# An antibody Fv against a Bradyrhizobium DUF5753 protein

The starting design is an antibody Fv that sits across a loop, strands and a helix of its target, a DUF5753 domain-containing protein from Bradyrhizobium. All structures and outcomes here are a model's predictions, untested by experiment.

Target sequence: MIIECFGGGIVRLGEPLDFRRFKLVLHADAAPGTEAWPGITLLDDRDALVSIDLVPTLAGRPDDAGWDQRYAEMVDKAREHGWIDAERHAIRAHVERMS

Starting design: VH: QVQLQQSGPRLVRPSQTLSLTCAISGDSVSSSNVAWSWIRQSPSRGLEWLGRTILLTKWSNDYAVSVKSRITVNPDTSRNQFTLQLNSVTPEDTALYYCARERYRFDSFPTYVDYWGQGTLVTVSS VL: QSALTQPASVSGSPGQSITISCTGTSSDVGWINGVSWYQQHPDKAPKVLLYEATKRPSGVSSRFSGSKSGNTASLTISGLQAEDQADYHCSSNDENDLIVFGGGTKLTVL

Modelled complex:
């Protein structure tokens, strides 16, 4: 599952049926020094926090039966692995930059 | 560069415990985003993943179903190493044993083995 | 999900391209995105070539590339060289994050 950040503050959900992976991708038109994406906090060049409640609201979310339950299970598994920031109610994600 | 150096006996009798050690250089057994695993290779079964130990919120283990009742993988933080114990071995446990580091991150969850030990051929025979 | 299916052997001539397949039985799209490939020369430990189906670690030649389509991941070796003669293994994770390996493919360079 990929949180895709574009220029103009646009966020979309890529690979929304892949509940085994979670990362953030900054597309080439994204300017993290001058713009922000609501529900996303860039911690540094490699890591971000993505609000757990943001993800189900994103464009690209499928109308697939059971998606919400599978997303909740993915979050629970990430919590067991220490990849949830409980205070910020957010998933810790690796940041990839597209050239 | 990360290096994994294996040690342990090469001959084990049936019903005994196979014990192997993997010493780590260039990394810490307590490092985040990695797991420490054992994999074996035989002509009949090819590569077979056995289990891992990983430091999450606490030390945790995952084991292959085929060996889950007999296997233990333990970290040793004081010596920067990890161990395999495989109880009640039979001749079918004869294999080339590798220790390994897995990249264990959510973005590649679970990922891949990026470093392998040199391998230890263990023969189980009377 | 259990087995990943690879051809037992493939062959090619120097300078050609060859492709090795890795086919799963699961409908879970997550397994193919997690495919990794390993090269193993005789009497040596395996070495990772690709991860996440298509990504190369630093230091791996761009002659090695990966692709995915449906329930099949593929490793392509372009500009085949004599030193590419080795065993090639695919792997991924089951739904419980346990690693599974394919049966391996022996590449012969003629």
């Amino acid at each position: 599952m990929i949180i895709e950040c574009f220029g103009g503050g646009i966020v979309r959900l890529g690979e929304p049926l892949d509940f085994r992976r979670f990362k953030l991708v900054l597309h080439a038109d994204a300017a993290p020094g001058t713009e922000a994406w609501p529900g996303i906090t860039l911690l540094d060049d490699r890591d971000a926090l993505v609000s757990i409640d943001l993800v189900p609201t994103l464009a690209g979310r499928p109308d697939d039966a059971g998606w919400d339950q599978r997303y909740a299970e993915m979050v629970d598994k990430a919590r067991e692995h220490g990849w949830i920031d409980a205070e910020r109610h957010a998933i810790r994600a690796h940041v990839e930059r597209m050239s | 560069q990360v290096q994994l150096q294996q040690s342990g006996p090469r001959l084990v009798r049936p019903s005994q415990t196979l014990s192997l050690t993997c010493a780590i250089s260039g990394d810490s057994v307590s490092s985040s985003n990695v797991a420490w695993s054992w994999i074996r290779q035989s002509p009949s079964r090819g590569l077979e993943w056995l289990g891992r130990t990983i430091l999450l919120t606490k030390w945790s283990n995952d084991y292959a179903v085929s060996v889950k009742s007999r296997i233990t993988v333990n970290p040793d933080t004081s010596r920067n190493q990890f161990t395999l114990q495989l109880n009640s071995v039979t001749p079918e446990d004869t294999a080339l044993y590798y220790c390994a580091r897995e990249r264990y991150r959510f973005d590649s969850f679970p990922t891949y083995v990026d470093y392998w030990g040199q391998g230890t051929l263990v023969t189980v025979s009377s | 999900q259990s087995a990943l299916t690879q051809p037992a052997s493939v062959s090619g001539s120097p300078g050609q391209s060859i492709t090795i397949s890795c086919t799963g039985t699961s409908s879970d799209v997550g397994w193919i995105n997690g495919v990794s490939w390993y090269q193993q020369h005789p009497d040596k430990a395996p070495k990772v070539l690709l991860y996440e189906a298509t990504k190369r670690p630093s230091g791996v030649s761009s002659r090695f590339s990966g692709s995915k389509s449906g329930n099949t991941a593929s490793l392509t070796i372009s500009g085949l060289q004599a030193e590419d003669q080795a065993d090639y293994h695919c792997s991924s994770n089951d739904e419980n994050d346990l690693i599974v390996f394919g049966g391996g493919t022996k590449l012969t360079v003629l």

Numbering is sequential along each chain. Binder residues are marked VH or VL, and unmarked residues belong to the target.

The third VH loop lies against Arg20, Arg21 and Phe22 and reaches the helix bearing Lys77 and His81, along with nearby Trp83. The first VL loop covers the stretch from Glu15 to Arg21. VL Asp28 forms a salt bridge with Arg20, and VL Asp97 with Lys77. Each mutant is compared with the reference, the best design so far.

## The third VH loop and the target's strands

VH Tyr104Thr replaces a tyrosine that hydrogen-bonds to His81 and rests against His81 and Trp83. The mutant ranks about level with the start, which remains the reference. Threonine makes no lasting contact, suggesting that the ring contributes little in this setting.

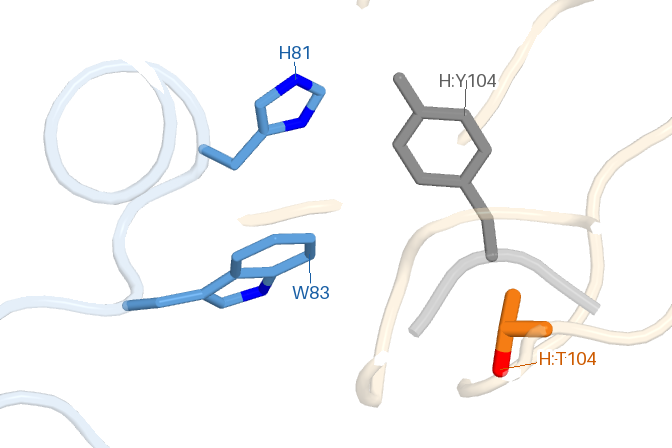
VH Tyr104Thr near His81 and Trp83, with the old side chain gray, the new one orange and target residues blue. The close-ups each come from a single predicted structure, whose polar contacts are dashed; some don't hold up in repeat predictions, and the text doesn't count them.

VH Asp107Asn turns a carboxylate lying against His94 into a neutral amide. It ranks higher and becomes the reference. The asparagine packs against Phe22, pairs backbones with it, and hydrogen-bonds to the backbone of Arg92 and His94. VH Phe109 gains a backbone bond to Arg20, while VH Tyr104 loses its bond to His81. An amide can donate hydrogen bonds where a carboxylate cannot, which probably helps it fit the strands.

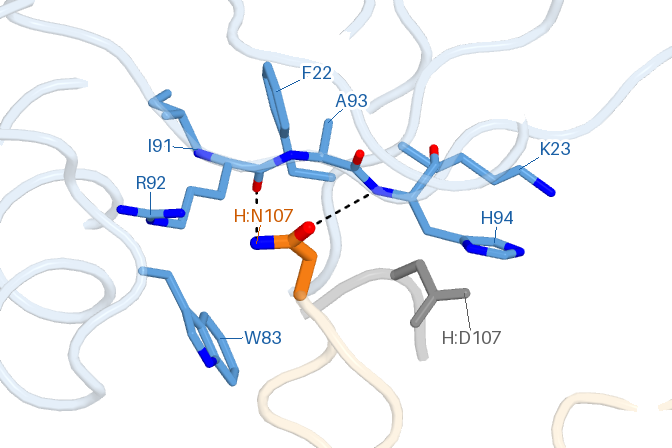
VH Asp107Asn among Phe22, Arg92, Ala93 and His94.

VH Asn107Val exchanges that amide, bonded to Arg92 and His94, for a branched hydrocarbon. By the model, this mutant is less likely to bind. Valine touches Phe22, Ala78 and Trp83, but the position's hydrogen bonds disappear, as does the bond from VH Phe109 to Arg20. Nonpolar packing seems a poor substitute for this network.

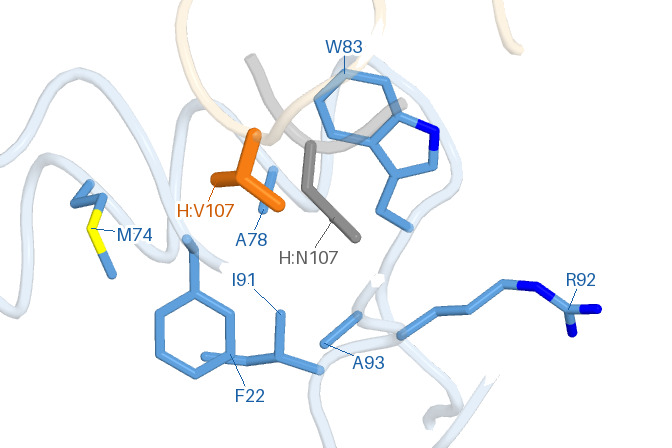
VH Asn107Val with Phe22, Ala78, Trp83 and Arg92.

VH Phe106Glu puts an acid in place of a ring that contacts Trp83, Arg92, Ala93 and His94. The ranking hardly moves, and the reference stays. Glutamate forms a salt bridge with Arg92 but also approaches the like charge of Asp47, so gains and losses may cancel.

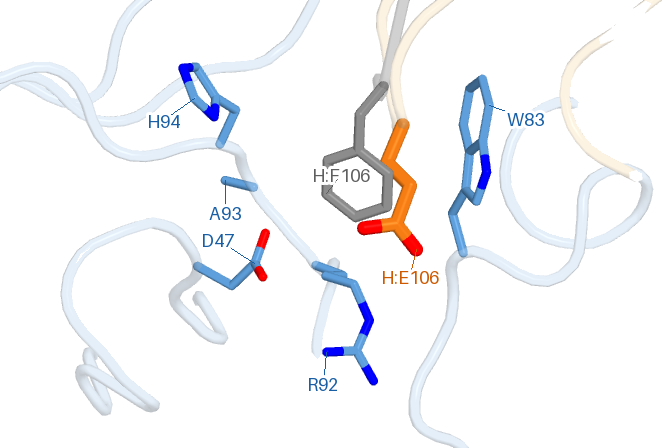
VH Phe106Glu with Asp47, Trp83, Arg92 and His94.

VH Tyr104His shrinks a ring that now packs only against His81. The mutant ranks lower. Histidine just grazes His81, but since threonine gave up that contact harmlessly in the starting design, any cost probably depends on the loop's altered seating.

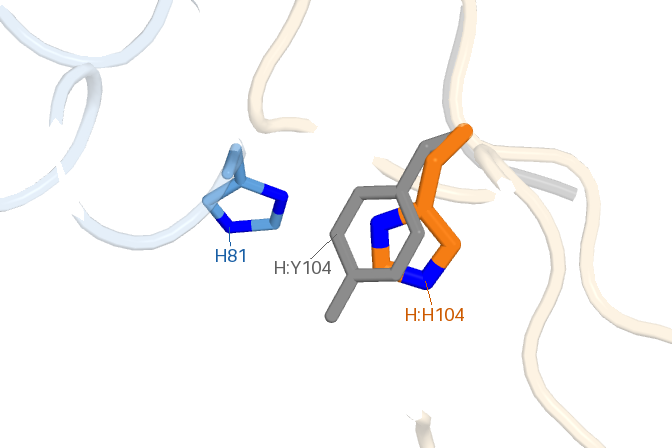
VH Tyr104His beside His81.

## The first VL loop and the Asp18 region

VL Asn33Tyr enlarges a residue that hydrogen-bonds to Glu15 and Asp18 and leans on Arg21. It ranks far lower, and the model cannot place the complex reliably. The ring may be too bulky for a polar site that accommodates a short amide.

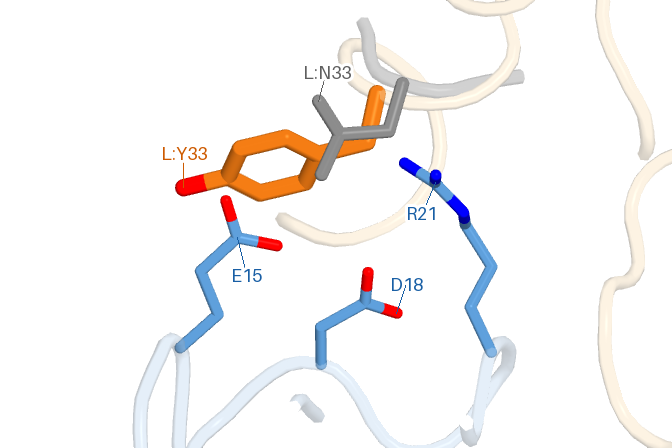
VL Asn33Tyr with Glu15, Asp18 and Arg21.

VL Gly34Tyr adds a side chain where glycine only brushes Arg21. The model rates this mutant far more likely to bind, and it becomes the reference. Tyrosine hydrogen-bonds to Asp18 and Arg21 and packs against both, as well as Arg20. Elsewhere, VH Thr57 gains a backbone bond to Glu80, while VL Asn33 loses its bond to Asp18 and VL Asp94 its bond to Arg20. The ring likely fills unused space, offering a flat face to the arginines and a hydroxyl to the acid.

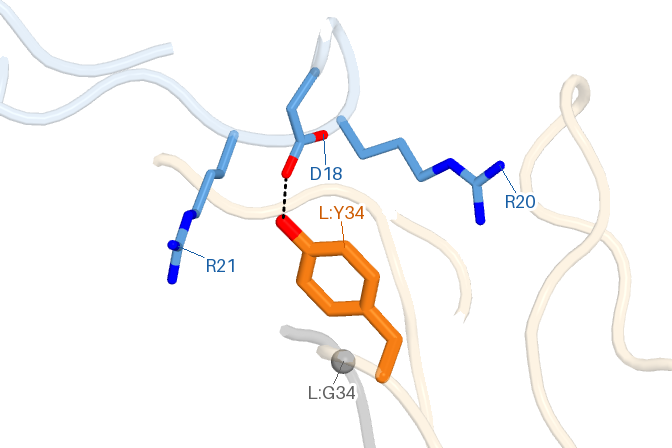
VL Gly34Tyr with Asp18, Arg20 and Arg21.

## The helix and the Arg20 loop

VH Leu56Val shortens a side chain resting on Glu80 and His81 at the end of the helix. The mutant ranks far below the reference. No dependable pose emerges, though leucine's extra reach plausibly matters for meeting the helix.

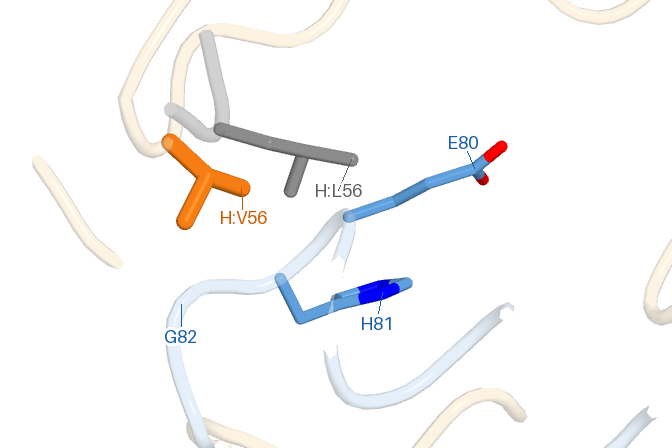
VH Leu56Val, overlaid on the reference pose, near Glu80, His81 and Gly82.

VL Glu95Asp takes one methylene from an acid in only marginal contact with Arg20. This swap ranks higher and is carried into the reference. Aspartate forms a salt bridge with Arg20. Since the charge is unchanged, the benefit probably comes from where the shorter side chain holds it.

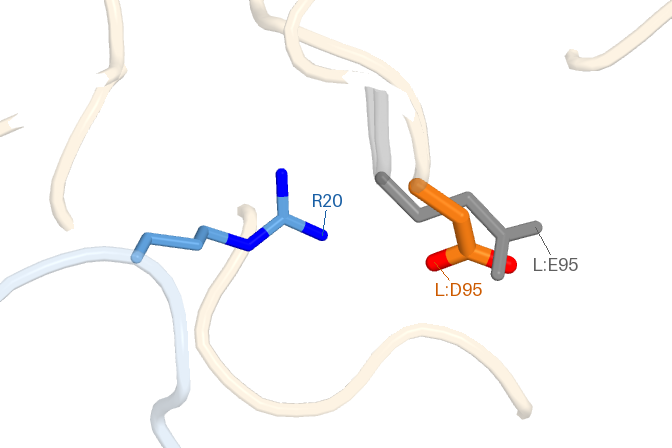
VL Glu95Asp beside Arg20.

VH Tyr104Phe removes the hydroxyl from a ring that, in this reference, lies against both His81 and Trp83. Binding becomes far less likely, by the model. Phenylalanine scarcely meets His81, and VH Phe106 loses contact with His94. The hydroxyl had no hydrogen bond to the target here, so the contacts do not fully explain so large a drop.

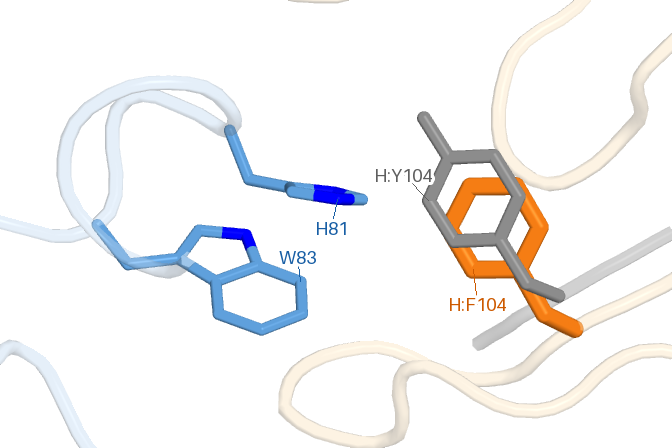
VH Tyr104Phe with His81 and Trp83.

VL Tyr34Thr keeps a hydroxyl but drops the ring of the residue that bonds to Asp18 and lies along Arg20 and Arg21. It ranks much lower. Threonine only skims Arg20, and VH Thr57 lets go of Glu80, although VL Asn33 bonds to Glu15 and Asp18 again. Threonine appears too short to span the site.

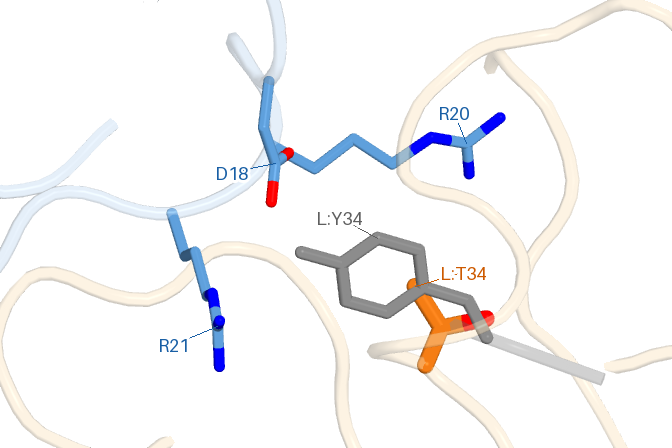
VL Tyr34Thr with Asp18, Arg20 and Arg21.

VL Asn96Tyr alters a residue whose backbone hydrogen-bonds to Lys77. The model finds the mutant about as likely to bind as the reference, which is retained. Tyrosine makes only glancing contact with Lys77, suggesting that little depends on the original bond.

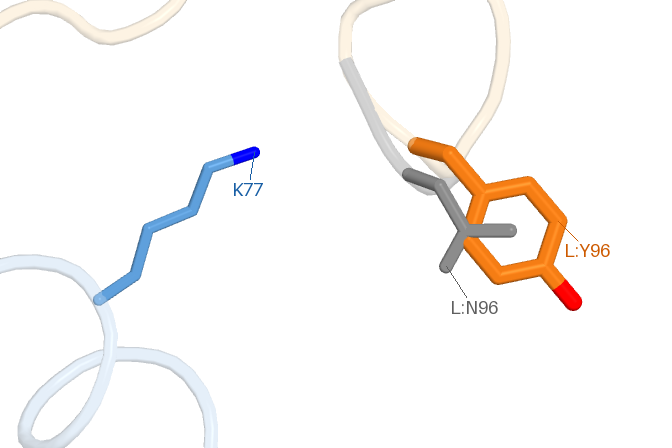
VL Asn96Tyr beside Lys77.

## The surface from Trp83 to Arg20

VH Tyr104Gly removes the entire side chain that meets His81 and Trp83. This mutant ranks far lower and has no trustworthy pose. Lost packing and a more flexible loop could both contribute.

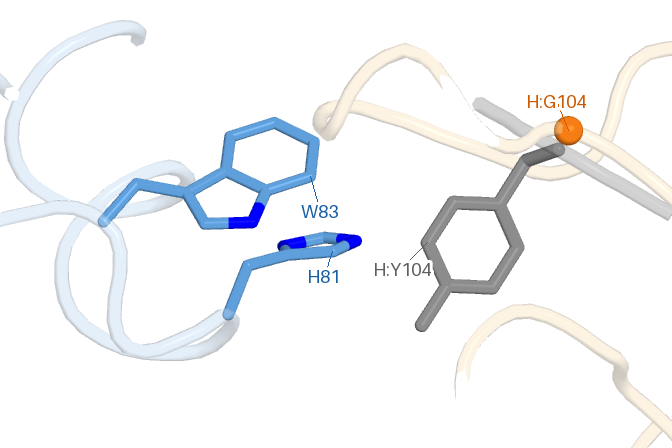
VH Tyr104Gly, overlaid on the reference pose, with His81 and Trp83.

VH Phe109Val trims a residue that pairs backbones with Arg20 and nestles among Arg20, Met74, Lys77, Ala78, His81 and Trp83. By the model it is far less likely to bind, and its placement is uncertain. Valine is also nonpolar, but presumably too small to bridge the target's loop and helix.

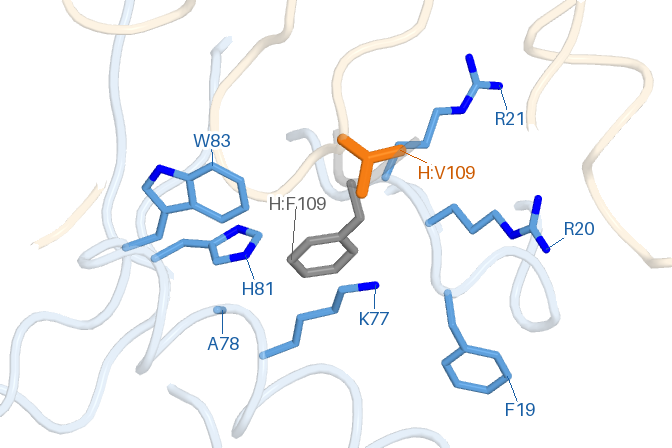
VH Phe109Val among Arg20, Lys77, Ala78, His81 and Trp83.

VH Tyr104Arg trades the ring on His81 and Trp83 for a long, positively charged side chain. It ranks lower. Arginine hydrogen-bonds to His81 without reproducing the packing. That bond may partly compensate, since the loss is smaller than with phenylalanine or glycine in the same reference.

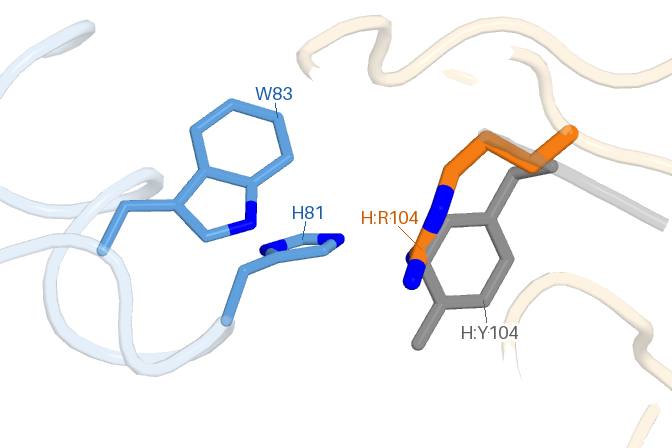
VH Tyr104Arg with His81 and Trp83.

VL Tyr34Lys puts a flexible amine where tyrosine meets Asp18, Arg20 and Arg21. The mutant ranks far lower, with no settled pose. Lysine could in principle pair with Asp18, but it lacks the ring and may be repelled by the arginines.

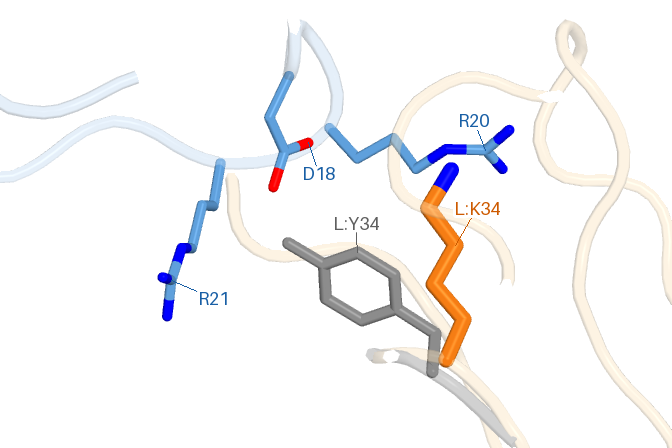
VL Tyr34Lys, overlaid on the reference pose, with Asp18, Arg20 and Arg21.

VH Phe109Asp replaces the ring between Arg20, the helix and Trp83 with a small acid. The model judges binding far less likely and offers no reliable arrangement. As with valine, lost bulk is a probable cause, and burying a charge may add a cost despite the nearby Arg20 and Lys77.

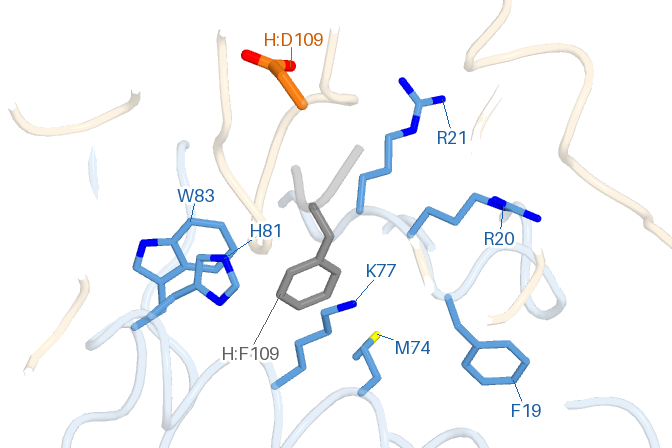
VH Phe109Asp, overlaid on the reference pose, among Arg20, Met74, Lys77, His81 and Trp83.

## The whole interface

The best design of the series is VH Asp107Asn with VL Gly34Tyr/Glu95Asp. It ranks far higher than the start, and its interface is predicted with confidence.

Final design: VH: QVQLQQSGPRLVRPSQTLSLTCAISGDSVSSSNVAWSWIRQSPSRGLEWLGRTILLTKWSNDYAVSVKSRITVNPDTSRNQFTLQLNSVTPEDTALYYCARERYRFNSFPTYVDYWGQGTLVTVSS VL: QSALTQPASVSGSPGQSITISCTGTSSDVGWINYVSWYQQHPDKAPKVLLYEATKRPSGVSSRFSGSKSGNTASLTISGLQAEDQADYHCSSNDDNDLIVFGGGTKLTVL

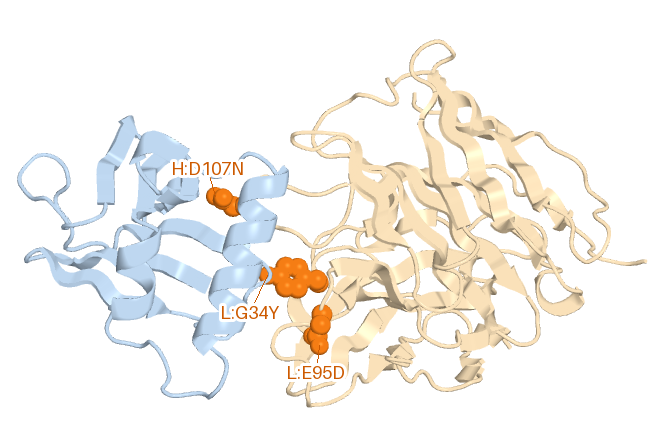
The final complex, with the target pale blue, the binder pale orange and side chains that differ from the start as orange spheres.

Along the target's strands, the predictions favor asparagine at VH 107, an amide able to bond to the backbone, over aspartate or valine. Toward the helix, they favor a large nonpolar ring at VH 109, leucine's length at VH 56 and, once VH Asn107 is present, tyrosine at VH 104. Around Asp18 and Arg20, they favor tyrosine at VL 34 and the shorter acid, aspartate, at VL 95. VH 106 and VL 96 each tolerate the one swap tried.

The choices to avoid, by the model, are a bulky ring at VL 33, a small or positively charged residue at VL 34, and a small side chain at VH 109. Even conservative swaps call for care, as valine at VH 56 and phenylalanine at VH 104 both rank far lower.